Biochemist: What is the target, and where does the binder sit?

Structural biologist: It is a flagellar FlbD family protein from Pigmentibacter, possibly one domain of it. The binder, a nanobody, is modelled against a strand, neighbouring helices and a loop. Structures and binding outcomes here are all predictions, untested by experiment.

Biochemist: The target sequence is: MIKLTRIDGTEIFLNHMNIQWIECIPDTTITVMNGARIIVKEKIEEVLNLIRVELKIEQQLTVASPENYFLNTKFENEEKSSQKT

The starting nanobody, numbered sequentially rather than by an antibody scheme, is: DVQLVESGGGLVNPGGSLRLSCAASGRTSSIAITGWFRQAPGKEREFVVAIVSDFVPKDAVSLEGRFTISRDNAKNTVYLQINSLRPEDTAVYYCASSTRFYPYGPYPPENYDYWGQGTLVTVSS

Here is the predicted structure of the unmutated complex.
Amino acid sequence: MIKLTRIDGTEIFLNHMNIQWIECIPDTTITVMNGARIIVKEKIEEVLNLIRVELKIEQQLTVASPENYFLNTKFENEEKSSQKT
Amino acid sequence: DVQLVESGGGLVNPGGSLRLSCAASGRTSSIAITGWFRQAPGKEREFVVAIVSDFVPKDAVSLEGRFTISRDNAKNTVYLQINSLRPEDTAVYYCASSTRFYPYGPYPPENYDYWGQGTLVTVSS
């Protein structure tokens, strides 16, 4: 779960695995798997950073591979994660 | 709509360098991702690298130490620096952009909404 702030200032907890895509219109608009759209105050980089922290991945700020932004950064943070160490 | 124009291609010797430019115009504030692709003669178009557009870049990111992407927000321009050029780098280089960023999805060419016309890079053999 990641904590985001709706445009009206209320908090939402989102299962990041449900995110299909993110748009900038100009506010960050998250479309989830069921087609619902959530407009949040966080910029796209902040949303991606929250997901990275939740997945315990080393920092990645750009796309370096054609397959998947987060799958190409390796999810297993060895000793501290729970893959845990 | 968004329009993309590449420039900076040319003929270079092996070991040389080029900087490609992708100038964006139109509704550029809606761009979530800008990427570079290349297509060698007789081959499929292949992904090179991309950058998330809302990030204010201070550093270029290099895939193999030879390719570096950067952005100048004041000019709405994304750059691809190509160093240590080899004959196999000969291709038409395209920039592409999308209004959608897919954190868990693939980035095939069909996920990009806008394309430039391409700029030819030729590395002599």

The first step puts leucine in place of Phe55 in CDR2 and asparagine in place of Arg100 in CDR3. Phe55 touches the target's Glu45 and Leu61; Arg100 lies against its Trp21 and forms a salt bridge with Glu23.

Structural biologist: Computed binding goes down. The pose shifts, and Leu55 meets the target's Glu45 and Thr62. Asn100 keeps both neighbours but loses the salt bridge, a plausible cost.

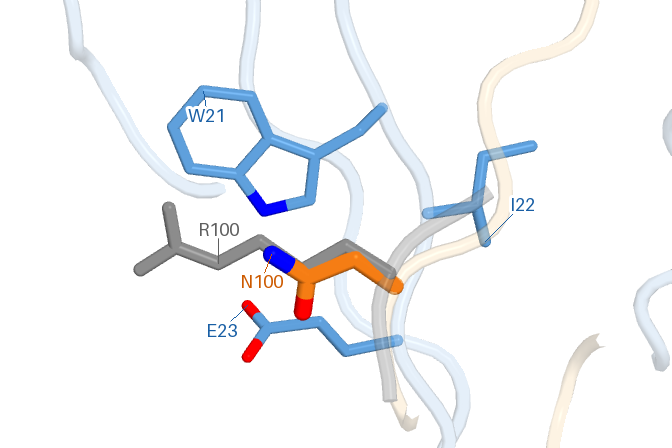
Asparagine (orange) in place of Arg100 (gray), beside target Trp21 and Glu23 (blue). The close-ups each come from a single predicted structure, whose polar contacts are dashed; the text follows the consensus of the predictions, so the two can differ.

Biochemist: And leucine in place of Phe55 with proline in place of Ser29, which grazes the target's Cys24 from CDR1?

Structural biologist: Computed binding holds level, so the start remains the working design. Pro29 has no steady contact, and Leu55 behaves as before, suggesting that Asn100 caused the earlier drop.

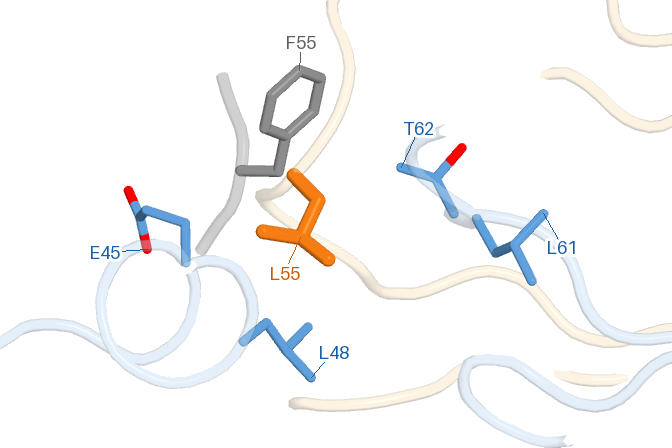
Leucine in place of Phe55, near target Glu45, Leu61 and Thr62.

Biochemist: Next come glutamate in place of Ala50, threonine in place of Arg100 and glycine in place of Tyr107. Ala50 and Tyr107 make backbone hydrogen bonds to the target's Val63 and Pro66, respectively.

Structural biologist: Computed binding barely moves, and nothing is kept. Glu50 hydrogen-bonds to the target's Ala64 and Tyr69, perhaps offsetting the lost salt bridge and Pro66 contact.

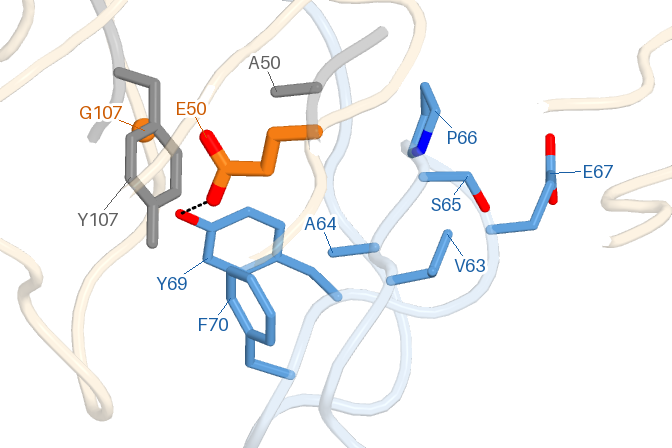
Glutamate in place of Ala50 and glycine in place of Tyr107, along target Val63 to Phe70.

Biochemist: What about lysine in place of Arg100, with phenylalanine in place of Pro57, which has no steady contact?

Structural biologist: Computed binding goes up, making this the working design. Phe57 reaches the target's Phe70, and the shifted pose sets binder Phe55 against Leu48, Asn49 and Arg52. Lys100 forms no salt bridge, so added CDR2 packing seems the likelier reason.

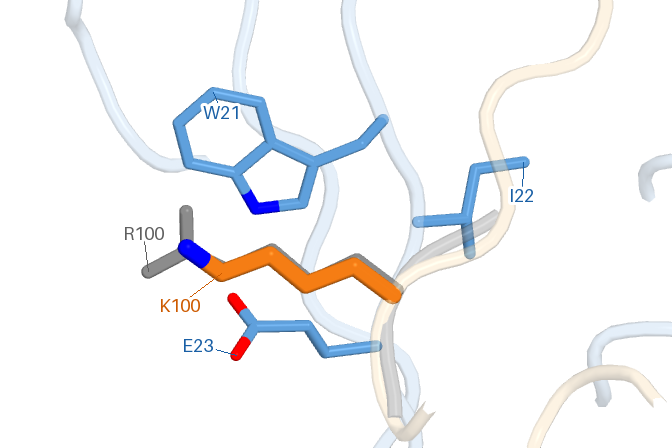
Lysine in place of Arg100 by target Trp21 and Glu23, with the old binder overlaid on the new pose.

Biochemist: Now take threonine in place of Asp54, arginine in place of Lys100 and leucine in place of Pro103. Asp54 has no steady partner here, Lys100 touches the target's Trp21 and Glu23, and Pro103 its Ile19 and Ile22.

Structural biologist: Computed binding is about the same, so the working design stands. Thr54 hydrogen-bonds to the target's Glu45, the salt bridge returns, and Leu103 reaches Ile51 and Phe70. However, binder Phe101 leaves target Ile44, and binder Tyr104 loses a bond to His16. Gains and losses may cancel.

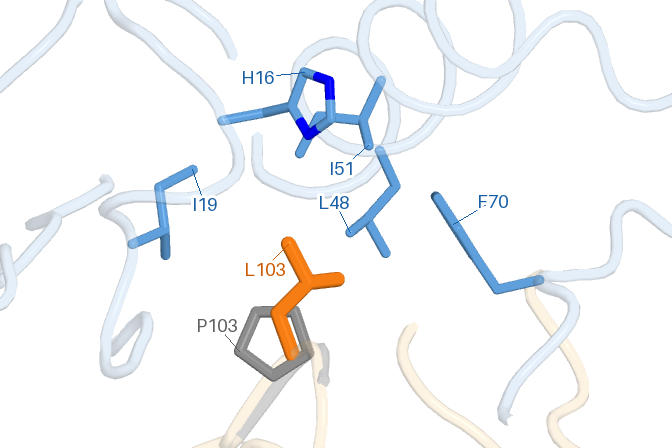
Leucine in place of Pro103 near target Ile19, Ile51 and Phe70, with the old binder overlaid.

Biochemist: Suppose leucine in place of Pro103 comes with alanine in place of Ser53, which rests on the target's Glu45.

Structural biologist: That leaves computed binding essentially unchanged, and neither is kept. Ala53 retains the contact, while Leu103 trades the target's Ile22 for Ile51, apparently an even hydrophobic exchange.

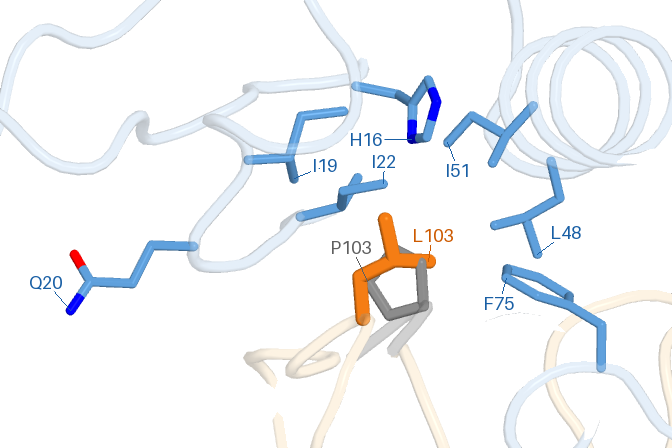
Leucine in place of Pro103, among target Ile19, Ile22 and Ile51.

Biochemist: Then aspartate in place of Ser29, leucine in place of Lys100 and lysine in place of Tyr107? Of those, only Lys100 now has steady contacts, with the target's Trp21 and Glu23.

Structural biologist: Computed binding goes down sharply. Leu100 touches the same pair, and binder Pro103 slips off target Ile22. A hydrophobic side chain may suit the charged Glu23 poorly, but the contacts hardly explain so large a fall.

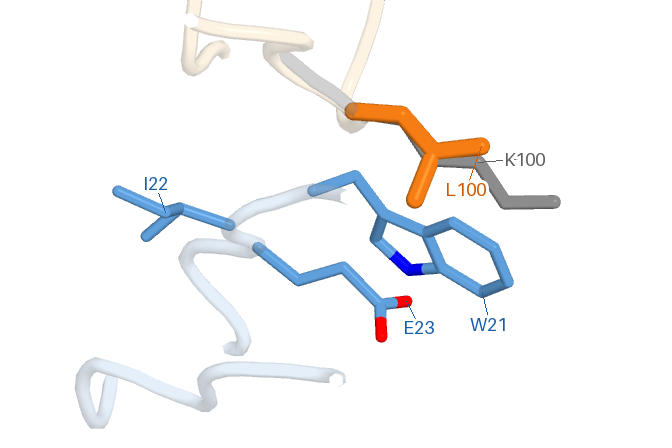
Leucine in place of Lys100 by target Trp21 and Glu23, with the old binder overlaid.

Biochemist: Another step pairs leucine in place of Pro103 with phenylalanine in place of Tyr104. That tyrosine touches the target's Met17 and hydrogen-bonds to His16, including its backbone.

Structural biologist: Down goes computed binding. Phe104 keeps only the Met17 contact, and binder Phe101 again leaves target Ile44. Since Leu103 was tolerated earlier, the missing hydroxyl is the likely cause.

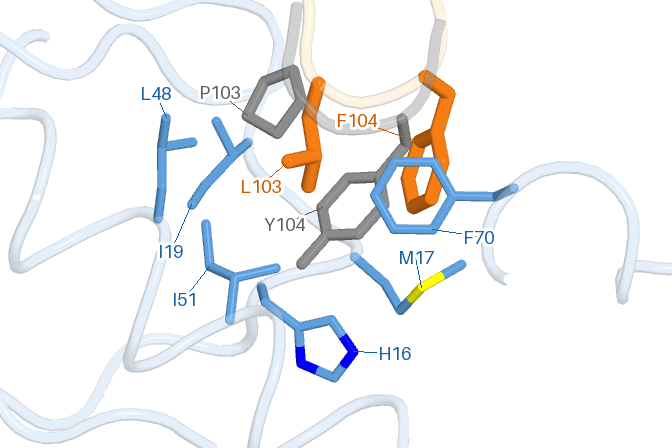
Phenylalanine in place of Tyr104 and leucine in place of Pro103 near target His16, Met17 and Ile19, with the old binder overlaid.

Biochemist: What of arginine in place of Tyr104, leucine in place of Pro103, and histidine in place of Tyr102, which lies on the target's Trp21?

Structural biologist: Computed binding goes down here too. His102 stays on Trp21, but Arg104 only brushes the target and makes no His16 bond. A flexible, charged side chain seems a poor substitute for the phenol ring.

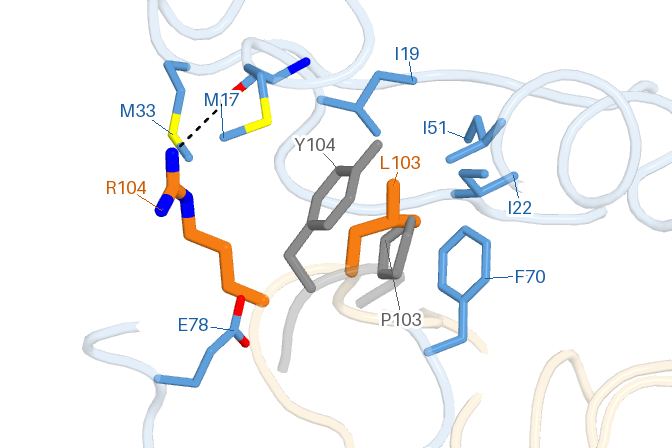
Leucine in place of Pro103 and arginine in place of Tyr104, near target Met17, Ile19 and Phe70.

Biochemist: Consider leucine in place of Pro103 and phenylalanine in place of Tyr104 again, adding tyrosine in place of Lys58, which has no steady contact.

Structural biologist: Against the working design, computed binding goes down. Tyr58 finds the target's Lys74, and the CDR3 backbone bonds to Gln20 and Tyr69, but these apparently cannot make up for losing His16 and Ile44.

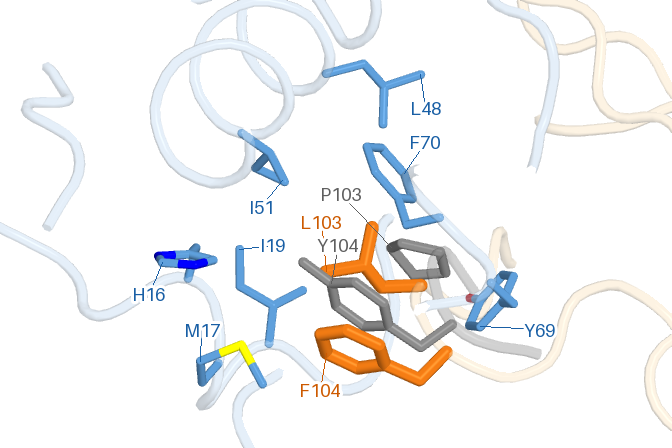
Leucine in place of Pro103 and phenylalanine in place of Tyr104 near target His16, Ile19 and Tyr69, with the old binder overlaid.

Biochemist: Now threonine in place of Asp54 and arginine in place of Lys100 return, with glutamate in place of Gly105, which lacks a steady partner.

Structural biologist: This time computed binding goes up, and all three enter the working design. Arg100 regains its salt bridge, and Thr54 hydrogen-bonds to the target's Glu45 and Glu78, though binder Phe57 leaves Phe70. Removing a negative charge near Glu45 may help. Glu105 makes no steady contact, and no replacement can take sole credit.

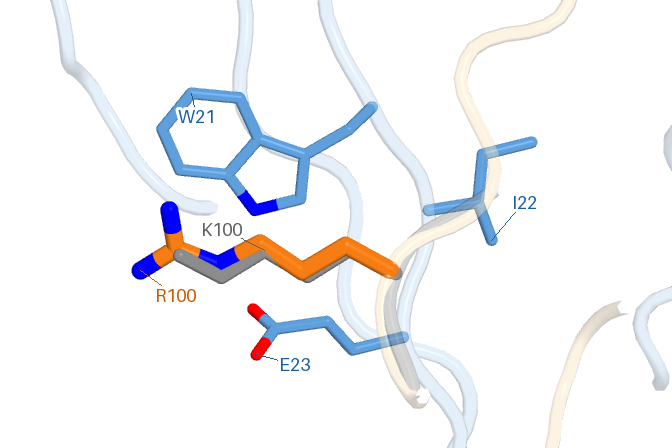
Arginine in place of Lys100 by target Trp21 and Glu23, with the old binder overlaid.

Biochemist: How about alanine in place of Val52, proline in place of Arg100 and tryptophan in place of Phe101? Val52 and Phe101 both touch the target's Ile44 and Leu48, and Phe101 pairs its backbone with Ile22.

Structural biologist: Computed binding goes down steeply, and the nanobody cannot be placed reliably. Proline removes the charge and may distort the backbone pairing, tryptophan may crowd the site, and alanine offers less packing.

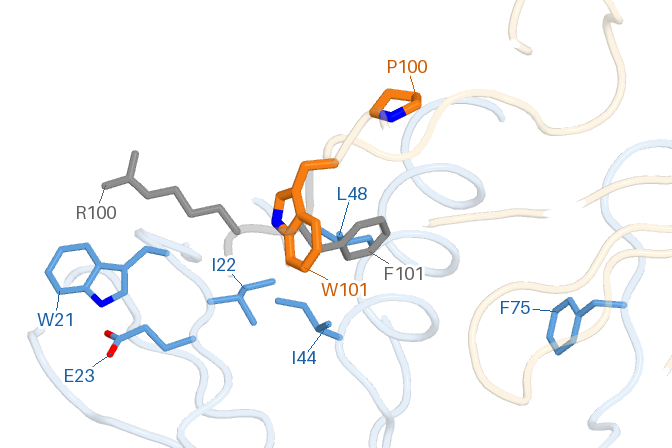
Tryptophan in place of Phe101 and proline in place of Arg100, near target Trp21, Ile22 and Ile44.

Biochemist: Next are glutamine in place of Lys58, isoleucine in place of Thr99 and asparagine in place of Arg100. Lys58 now forms a salt bridge with the target's Glu76, and Thr99 skims its Ile22 to Cys24.

Structural biologist: With those, computed binding goes down. Gln58 and Ile99 make only glancing contact, and both salt bridges vanish, which probably contributes.

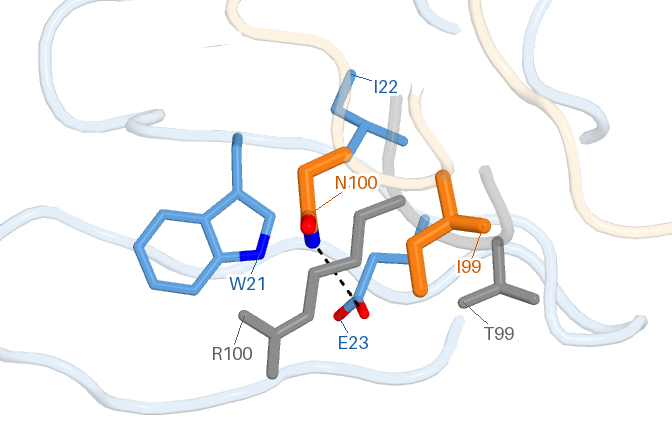
Asparagine in place of Arg100 and isoleucine in place of Thr99, beside target Trp21 to Glu23.

Biochemist: And threonine in place of Val52, serine in place of Thr54 and tryptophan in place of Phe101, all facing the target's Ile44 to Leu48?

Structural biologist: Computed binding goes down a long way, again without a dependable pose. Trp101 is common to both collapses, suggesting excess bulk, but both also alter Val52, here putting a hydroxyl by a hydrophobic patch.

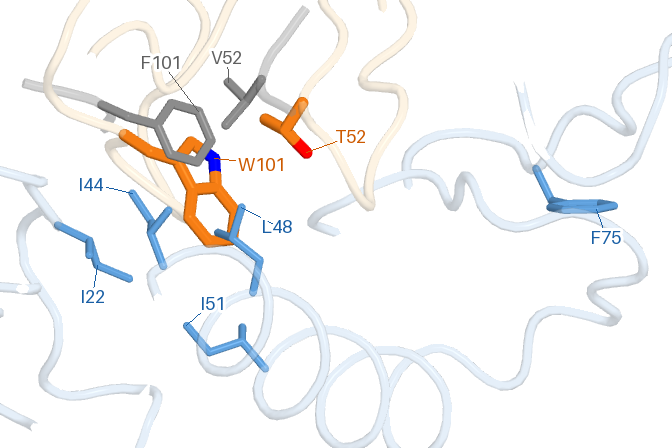
Tryptophan in place of Phe101 and threonine in place of Val52, near target Ile44 and Leu48.

Biochemist: Then come alanine in place of Ser53, histidine in place of Phe55 and valine in place of Phe101. Ser53 now hydrogen-bonds to the target's Glu45, and Phe55 covers its Leu48, Asn49 and Arg52.

Structural biologist: Computed binding goes up, giving a new working design. Ala53 rests on the target's Glu45, His55 on Leu48, and Val101 keeps Ile44 and the Ile22 backbone bond. Binder Tyr104 gains Ile51 but loses one His16 bond, and the Glu45 bonds go. Smaller side chains may seat better, though the contacts do not clearly explain the gain.

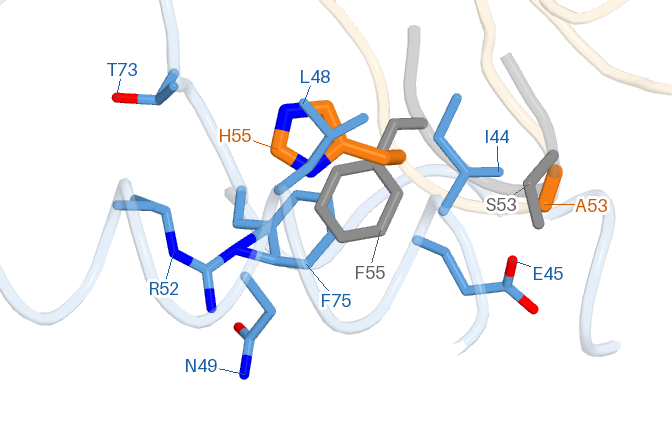
Histidine in place of Phe55 and alanine in place of Ser53, near target Glu45 and Leu48.

Biochemist: What about threonine in place of Val56, which grazes the target's Asn72 and Phe75, and leucine in place of Pro103, now against its Ile19 and Ile51?

Structural biologist: Computed binding goes down heavily, in a different pose. Thr56 bonds to the target's Glu45, and Leu103 swaps Ile51 for Phe70. Proline's rigidity may matter more in this altered loop, but either replacement could be responsible.

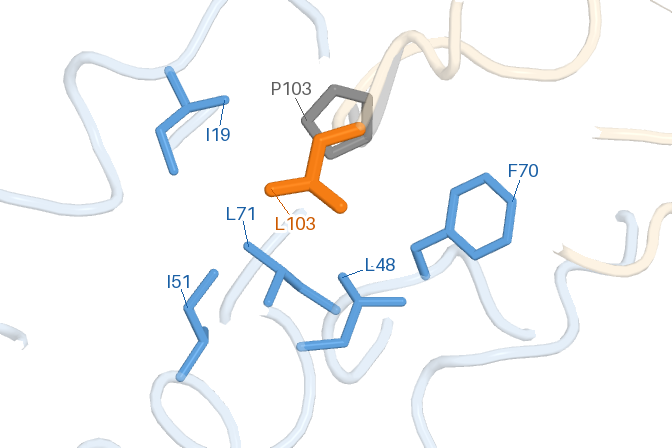
Leucine in place of Pro103 near target Ile19, Ile51 and Phe70, with the old binder overlaid.

Biochemist: Which design comes out best?

Structural biologist: The one carrying Ala53, Thr54, His55, Phe57, Val101 and Glu105, with Arg100 restored. Its modelled interface is confident, and its computed binding is far above the start: DVQLVESGGGLVNPGGSLRLSCAASGRTSSIAITGWFRQAPGKEREFVVAIVATHVFKDAVSLEGRFTISRDNAKNTVYLQINSLRPEDTAVYYCASSTRVYPYEPYPPENYDYWGQGTLVTVSS

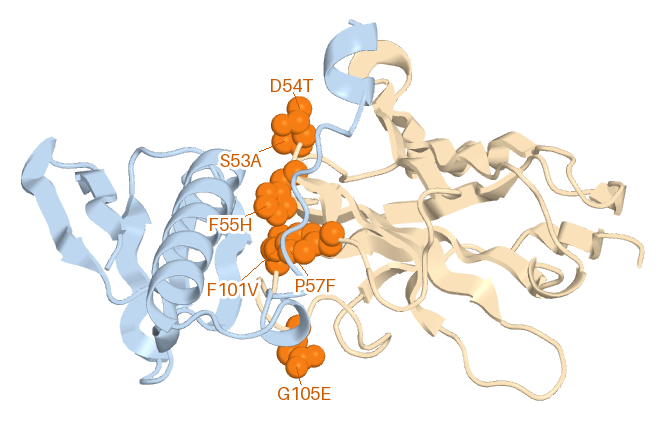
The final complex, target pale blue and binder pale orange, with side chains changed from the start as orange spheres.

Biochemist: So what does this target want?

Structural biologist: The predictions favor a CDR3 that follows the target's strand. That means a positive residue at binder position 100 beside Glu23, a modest hydrophobic one at 101 pairing with Ile22 and touching Ile44, and an aromatic at 102 on Trp21. Proline suits 103, against Ile19 and Ile51, and tyrosine suits 104, bonding to His16. In CDR2, they favor Val52, His55 and Phe57 around the target's Leu48, with small uncharged residues near Glu45.

They argue against losing Tyr104 and, less firmly because other replacements came along, against tryptophan at 101, altering Val52, or asparagine, leucine or proline at 100. Leucine at 103 never accompanies a predicted gain.